A nanobody against a ferredoxin from Hyphomonadaceae

A cysteine on a helix of this Hyphomonadaceae ferredoxin offers a binder a small, weakly polar side chain to pack against. The site around it mixes aromatic rings with charged side chains and loop backbone, and the binder set against it is a nanobody. All structures and binding outcomes here are computed rather than measured.

Target sequence: MAYRIHIHRRSTHWAKPSEGNITLDEVKALALKYPYLDFVEREERVGIGQCCGGKVCWTDDNILMGFQFAEGQLTADYVDDETVCRALYLAGLLKAKVQGDEGEFYRAGADGVEHYKS

Starting nanobody: QVQLQESGGGLVQAGGSLRLSCAASGRTSSIAVMGWFRQAPGKEREFVATVSLIDGDIVYADFVKGRFTLSRDNAKNMVYLQMNSLKPEDTAVYYCGAKTFPGYPRLVRLYGYWGQGTQVTVSS

This is the structural model for those sequences.
């Protein structure tokens, strides 16, 4: 079972999209603006009808630290301390929050990353 | 795929100066942040000073207090640490470190490339 983290603008990552979205255009704009980011479009369907979006990747060829864009959020399904740090950096650029599957929010601390419940 | 080589360490009396150099080679275009860290015996490796190769922003540890100056030569993929007013407390192995994304320059564990280290010893 993969634990995931989500970059989003809602009260929780499972809240309705009407609470707030990161747009595909914003994500593409980040990749154009910053040379350490790339956006790889995926136009194939995934079993349940999800067919559009893509993945925000770091140009250092570490595909595992990429973030899948879908439904106004970015999601990573490989999570360690470095992935969370990269998520927090990207969330800062997007004025968004980072939250794990168990509902905890992340923030930067003096010795690494911290989490808290809202 | 990135190699870092430090030089410039040595023995110096308190109040003295040393200049450390770090040369990067290999896939240097992937480096976003590069700089200096140190490790004293029995202690964890700690952040000293880094520069973003994306925007030139330089960050220093609080203990530096203007005594050390970090500079770079982009044409040669070199980063330098000028260390002045050295104290015995500055005695450590100094490491050049590099990482491939620009955020969180102070977090040692995010650095994936390291040199072999250069010993700096400050005698009283």
């Amino acid at each position: 079972m993969a634990y995931r983290i989500h970059i989003h603008r809602r009260s929780t990552h499972w809240a309705k999209p009407s609470e707030g979205n990161i747009t595909l255009d914003e994500v593409k704009a980040l990749a154009l603006k910053y040379p350490y980011l790339d956006f790889v479009e995926r136009e194939e369907r995934v079993g349940i009808g999800q067919c559009c979006g893509g993945k925000v990747c770091w140009t250092d060829d570490n595909i595992l630290m990429g973030f899948q864009f879908a439904e106004g959020q970015l999601t990573a399904d490989y999570v360690d301390d470095e992935t969370v740090c990269r998520a927090l950096y990207l969330a800062g650029l997007l004025k968004a929050k980072v939250q794990g599957d168990e509902g905890e929010f992340y923030r930067a601390g003096a010795d690494g990353v911290e989490h808290y419940k809202s | 795929q990135v190699q870092l080589q430090e030089s410039g360490g040595g023995l110096v009396q308190a109040g003295g100066s040393l200049r450390l150099s770090c040369a990067a080679s290999g896939r240097t275009s992937s480096i976003a942040v590069m700089g200096w860290f140190r490790q004293a015996p029995g202690k964890e490796r700690e952040f000293v000073a880094t520069v973003s190769l994306i925007d030139g922003d330089i960050v220093y540890a609080d203990f530096v207090k203007g005594r050390f100056t970090l500079s770079r030569d982009n044409a040669k993929n070199m980063v330098y640490l000028q260390m002045n007013s050295l104290k015995p407390e500055d005695t450590a192995v100094y490491y050049c470190g590099a990482k491939t994304f620009p955020g969180y320059p102070r977090l040692v564990r995010l650095y994936g490339y390291w040199g072999q280290g250069t010993q700096v010893t400050v005698s009283s």

Residues are numbered sequentially along each chain, not by an antibody scheme. In the nanobody's CDR3 loop, Tyr104 and Leu110 meet that target cysteine, Cys85. From the same loop, Phe101 rests against target Trp58 and Arg86, Pro102 lies against target Tyr36 and Tyr89, and Thr100 hydrogen-bonds to target Asp60 and Arg86. All changes are to the nanobody, and each candidate is made from and compared with the best design so far, called the parent.

The first candidate has lysine in place of Gly103, and the modelled interaction gets much weaker. This CDR3 glycine only grazes target Tyr89, and with lysine there is no reliable bound structure to inspect. The loop may lack room for a side chain, or may need a backbone shape that glycine adopts most easily.

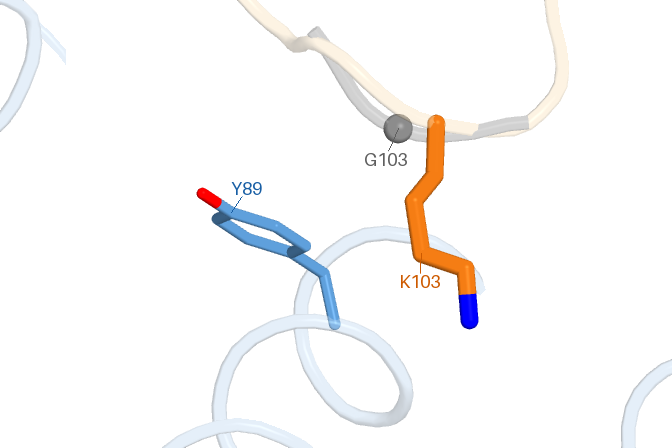
Lysine (orange) in place of Gly103 (gray), with target Tyr89 in blue. Only one of the repeated predictions is pictured each time, with dashes for its possible hydrogen bonds; the description keeps to bonds found in a majority of the models.

Phenylalanine in place of Gly103, together with tryptophan in place of Tyr104, makes the modelled interaction far weaker. In the parent, the glycine skims target Tyr89 and the tyrosine lies on target Cys85 and Ala108. The candidate cannot be placed with confidence. Crowding is plausible, but neither change can be blamed alone.

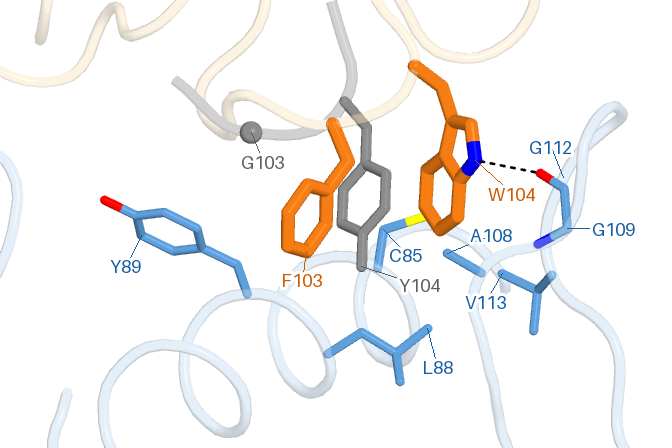
Phenylalanine in place of Gly103 and tryptophan in place of Tyr104, near target Cys85, Tyr89 and Ala108.

With histidine in place of Phe101, the modelled interaction weakens sharply. The parent's phenyl ring sits against target Trp58 and Arg86, while the new contacts are uncertain. A smaller, more polar ring probably makes a poor partner for an indole and the hydrocarbon stem of an arginine.

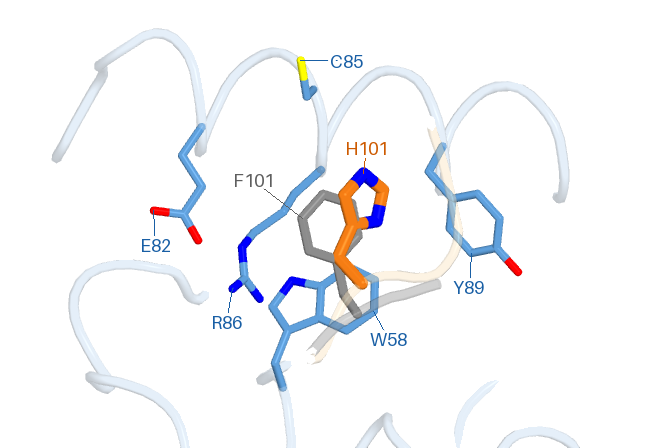
Histidine in place of Phe101, with target Trp58, Arg86 and Tyr89.

Leucine in place of Gly103 gives a weaker modelled interaction. The light touch on target Tyr89 gives way to an uncertain binding arrangement. Since a neutral side chain also loses ground, lysine's charge is unlikely to be the whole problem, and space or backbone shape remains the likelier constraint.

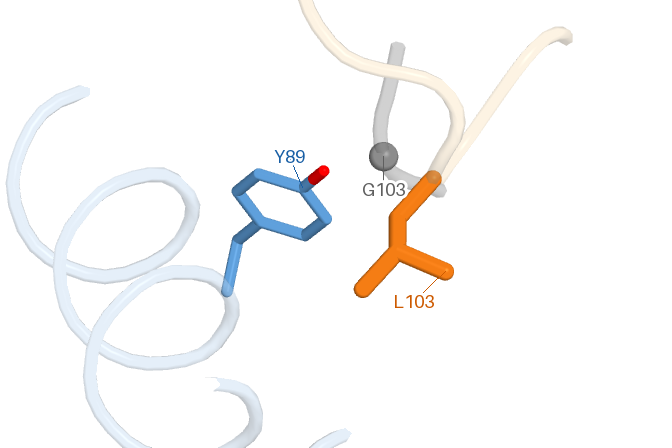
Leucine in place of Gly103, beside target Tyr89.

The next candidate carries lysine in place of Arg109, and the modelled interaction gets stronger. The CDR3 arginine forms a salt bridge with target Asp81 and a hydrogen bond to the backbone of target Asp111, whereas lysine holds no lasting contact. Elsewhere, binder Phe101 gains packing against target Cys85. The loop may settle better once released, although the contacts do not fully explain the gain. This candidate becomes the parent.

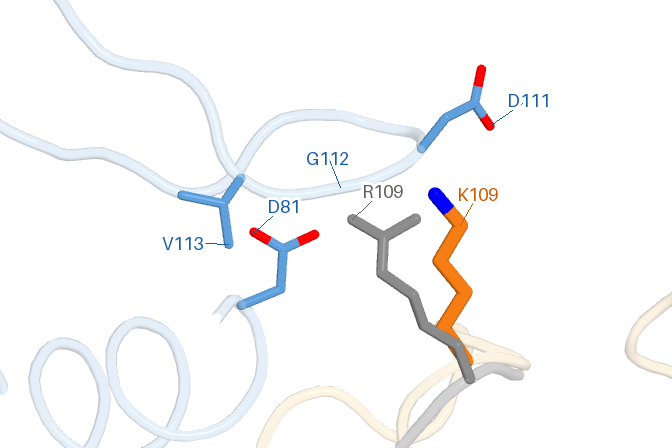
Lysine in place of Arg109, with target Asp81 and Asp111.

Isoleucine in place of Ser30, in CDR1, leaves the modelled interaction about the same. Serine brushes target Asp60, and isoleucine packs against it more fully. Hydrocarbon laid beside a carboxylate probably earns little, and the parent keeps its serine.

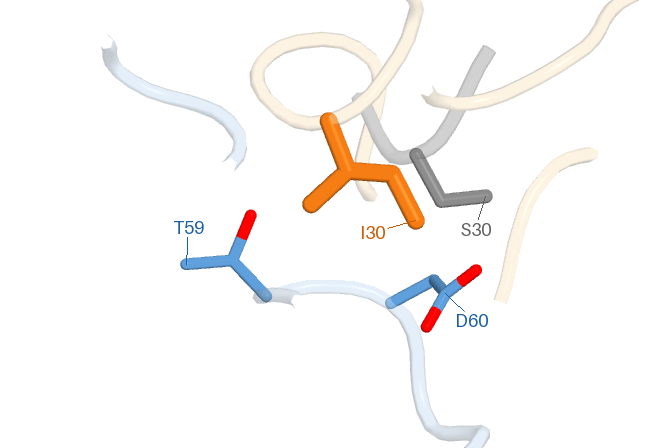
Isoleucine in place of Ser30, near target Thr59 and Asp60.

Tyrosine in place of Leu107 strengthens the modelled interaction. The CDR3 leucine rests on target Asp111 and Gly112. Tyrosine keeps that packing, reaches target Cys85 and hydrogen-bonds to the backbone of target Gly109 and Gly112. Glycines leave their backbone accessible, which plausibly suits a flat ring with a polar tip. Tyr107 joins Lys109 in the parent.

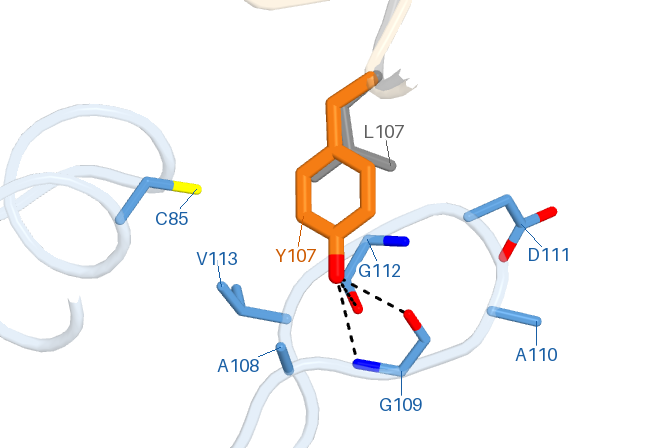
Tyrosine in place of Leu107, with target Cys85, Gly109, Asp111 and Gly112.

On this new parent, isoleucine in place of Ser30 makes the modelled interaction weaker. Serine now has no persistent partner, and isoleucine again lies against target Asp60 alone. Shielding that charge from water may carry a cost, but the contacts do not show why the outcome differs from before.

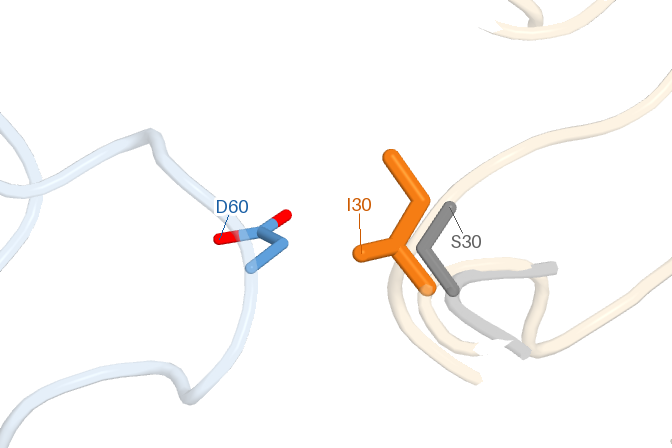
Isoleucine in place of Ser30, beside target Asp60.

With leucine in place of Phe101, the modelled interaction becomes much weaker. Both side chains touch target Trp58, Cys85, Arg86 and Tyr89, but the nanobody shifts. Binder Arg27 trades its salt bridge with target Asp61 for one with Asp38, and binder Ser30 meets target Tyr36 and hydrogen-bonds to Thr59. Meanwhile, binder Ile54 loses target Tyr36, and binder Tyr104 loses target Leu88. The cost may lie in this wider rearrangement.

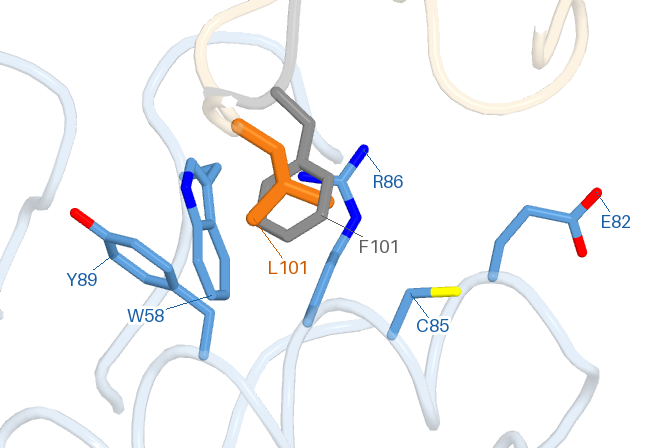
Leucine in place of Phe101, among target Trp58, Cys85, Arg86 and Tyr89.

Aspartate in place of Tyr104 greatly weakens the modelled interaction. The parent's ring spans target Cys85, Leu88, Tyr89 and Ala108, and no dependable complex emerges with aspartate. A short, charged side chain probably covers little of this largely nonpolar patch and is costly to bury there.

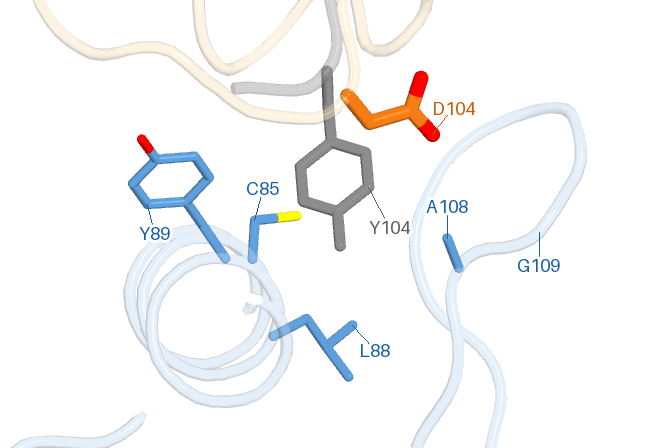
Aspartate in place of Tyr104, with target Cys85, Leu88, Tyr89 and Ala108.

In CDR2, valine in place of Ile54 yields a weaker modelled interaction. Either residue rests against target Tyr36, so no lost partner accounts for the result. Valine is one carbon smaller and may simply cover the ring less well.

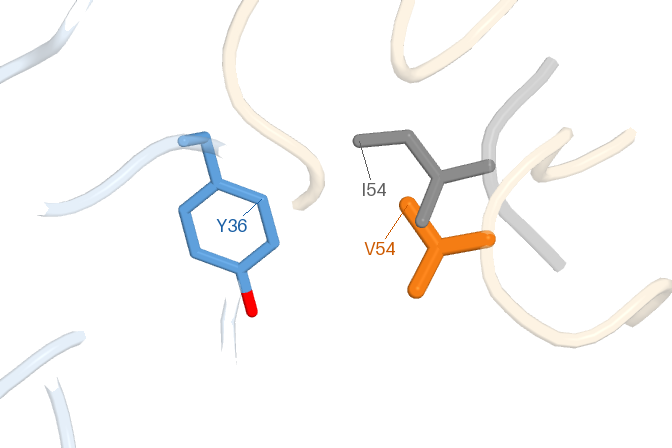
Valine in place of Ile54, beside target Tyr36.

Another candidate combines leucine in place of Tyr107 with alanine in place of Val108, and the modelled interaction is far weaker. Leucine only skims target Cys85, Asp111 and Gly112, and the tyrosine's hydrogen bonds to the target backbone disappear, although binder Lys109 gains a salt bridge with target Asp81. Binder position 108 makes no sustained contact either way. The earlier gain from tyrosine suggests that its removal matters, but alanine could also affect the loop's shape.

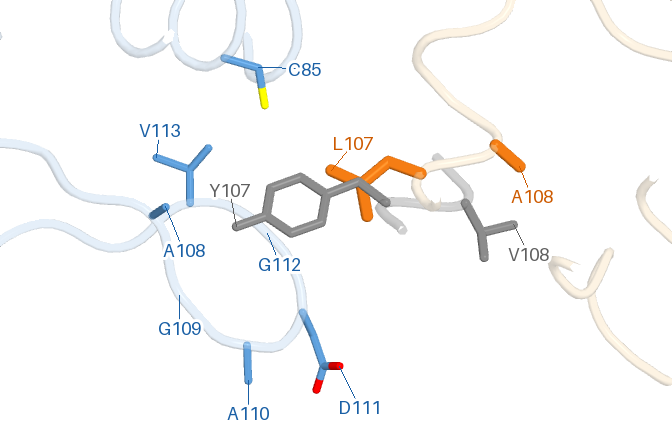
Leucine in place of Tyr107 and alanine in place of Val108, with target Cys85, Asp111 and Gly112.

When serine stands in place of Tyr104, the modelled interaction gets weaker. Serine retains target Cys85 but gives up Leu88, Tyr89 and Ala108. Binder Tyr107 also exchanges its hydrogen bonds to target Gly109 and Gly112 for one to Asp81. Lost coverage probably hurts, and serine's lack of charge may explain why it costs less than aspartate.

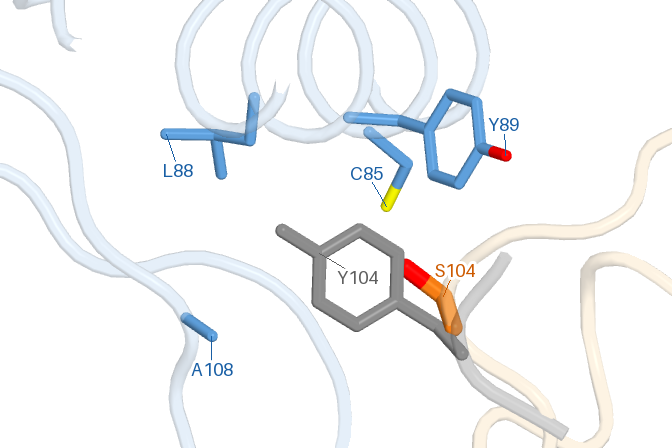
Serine in place of Tyr104, near target Cys85, Leu88, Tyr89 and Ala108.

Isoleucine in place of Phe101 leaves the modelled interaction much weaker. The ring's packing against target Trp58, Cys85, Arg86 and Tyr89 has no trustworthy counterpart in the candidate. Hydrophobicity alone seems insufficient here, and a side chain that branches next to the backbone may fit poorly.

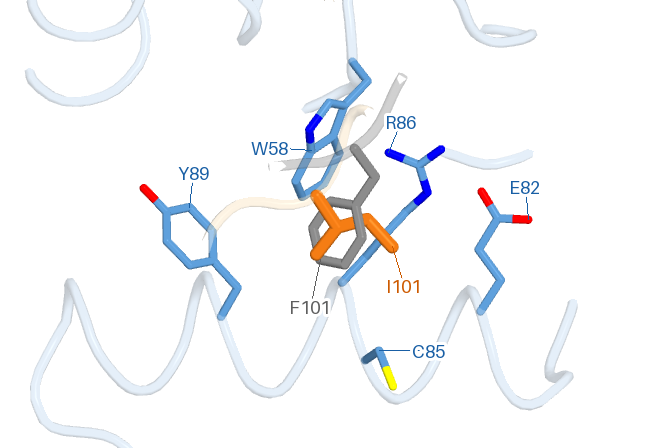
Isoleucine in place of Phe101, with target Trp58, Cys85, Arg86 and Tyr89.

With leucine in place of Arg27 and phenylalanine in place of Tyr107, the modelled interaction is essentially unchanged. CDR1 loses its salt bridge to target Asp61. Phenylalanine lacks the tyrosine's hydrogen bonds, but keeps its packing and extends it to target Ala108 and Gly109. The ring may therefore matter more than the hydroxyl, though the two changes could be offsetting each other. Neither is carried forward.

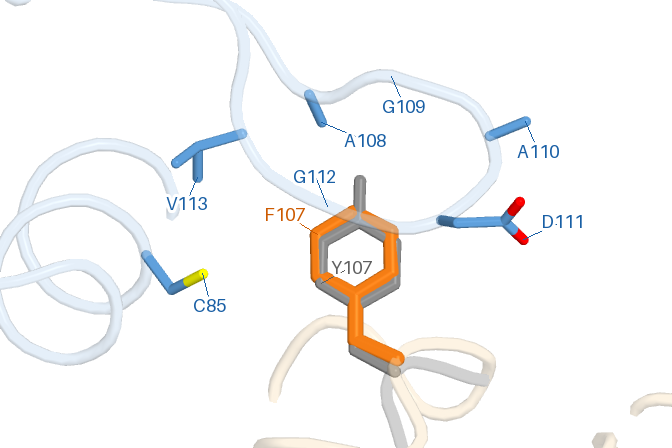
Phenylalanine in place of Tyr107, with target Cys85, Ala108, Gly109, Asp111 and Gly112.

Tyrosine in place of both Arg27 and Gly103 produces a far weaker modelled interaction. In the parent, the arginine pairs with target Asp61 and the glycine just reaches target Tyr89, but the candidate finds no convincing placement. This agrees with the other replacements of Gly103, without excluding a cost at binder position 27.

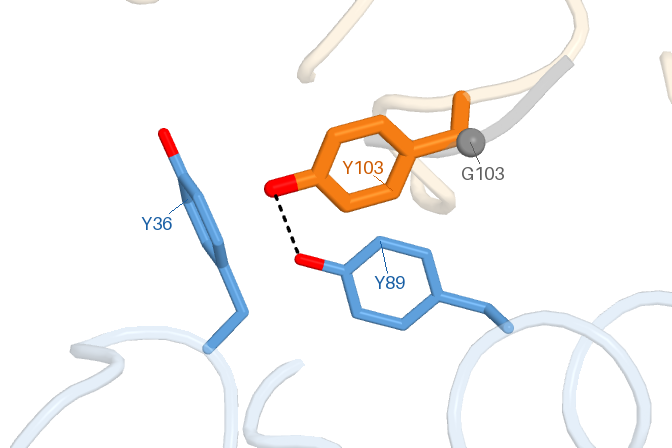
Tyrosine in place of Gly103, near target Tyr36 and Tyr89.

Glycine in place of Arg27, paired with leucine in place of Phe101, weakens the modelled interaction by a wide margin. The salt bridge to target Asp61 is gone, and the nanobody shifts even though leucine keeps the phenylalanine's partners. Binder Ser30 now touches target Pro35 and Tyr36, and binder Thr100 also reaches Tyr36. However, binder Ile54 leaves that ring, and binder Tyr104 leaves target Leu88 and Ala108. These losses resemble those with leucine alone, and removing the arginine brings no rescue.

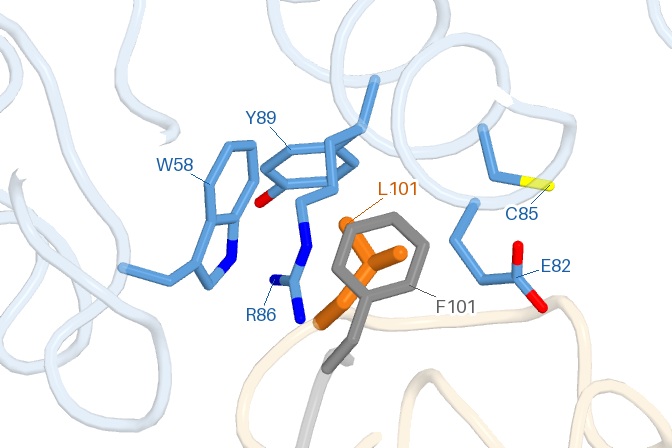
Leucine in place of Phe101, with target Trp58, Cys85, Arg86 and Tyr89.

Isoleucine in place of Ser30, paired with leucine in place of Phe101, makes the modelled interaction stronger. Leucine retains target Trp58, Cys85, Arg86 and Tyr89, and the nanobody again shifts. Where serine has no stable contact, isoleucine lies against target Tyr36, Thr59 and Asp60. New hydrogen bonds link binder Arg27 to target Thr59, the backbone of binder Thr100 to target Trp58, and binder Tyr107 to target Asp81. In exchange, Arg27 loses its salt bridge to target Asp61, Thr100 its hydrogen bond to target Asp60, and binder Tyr104 its contact with target Leu88.

Each change alone weakens the modelled interaction of this same parent, so the gain belongs to the pair. A likely reading is that leucine lets CDR1 move toward target Tyr36, where isoleucine finds a nonpolar surface it otherwise misses. Both changes are kept.

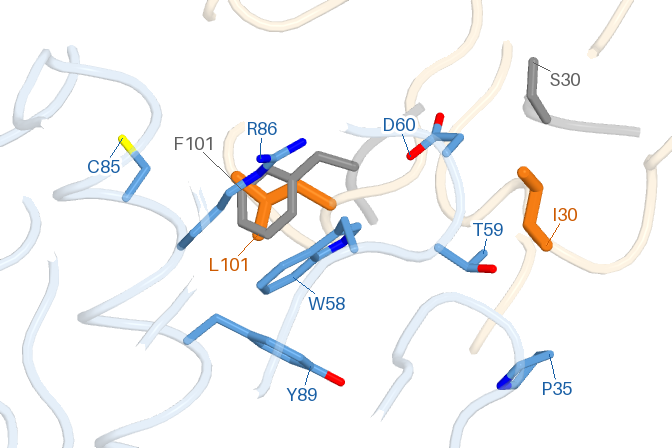
Isoleucine in place of Ser30 and leucine in place of Phe101, with target Trp58, Thr59, Asp60 and Arg86.

This last candidate is the best overall, with a confidently predicted interface and a modelled interaction far stronger than at the start. It carries Ile30, Leu101, Tyr107 and Lys109.

Final nanobody: QVQLQESGGGLVQAGGSLRLSCAASGRTSIIAVMGWFRQAPGKEREFVATVSLIDGDIVYADFVKGRFTLSRDNAKNMVYLQMNSLKPEDTAVYYCGAKTLPGYPRYVKLYGYWGQGTQVTVSS

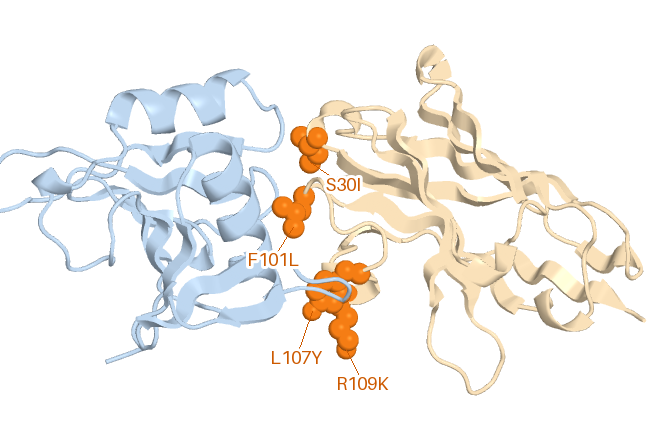
The final complex, with the target pale blue, the nanobody pale orange and side chains that differ from the start as orange spheres.

The predictions favor a binder whose CDR3 covers the surface around target Cys85 with nonpolar and aromatic side chains. They prefer tyrosine at binder position 104 to a small polar or acidic residue, and an aromatic ring at 107 against the target loop around Gly112. Binder position 101, facing target Trp58, Arg86 and Tyr89, calls for phenylalanine, or for leucine when isoleucine at binder position 30 accompanies it. Binder Thr100, Pro102 and Leu110 also line the interface, though no alternatives are tested.

At the edges, the predictions favor isoleucine over valine at binder position 54 and lysine over arginine at 109, and the starting salt bridges appear dispensable. They argue against a bulky replacement for binder Gly103, against histidine or isoleucine at 101, and against introducing either Ile30 or Leu101 without the other.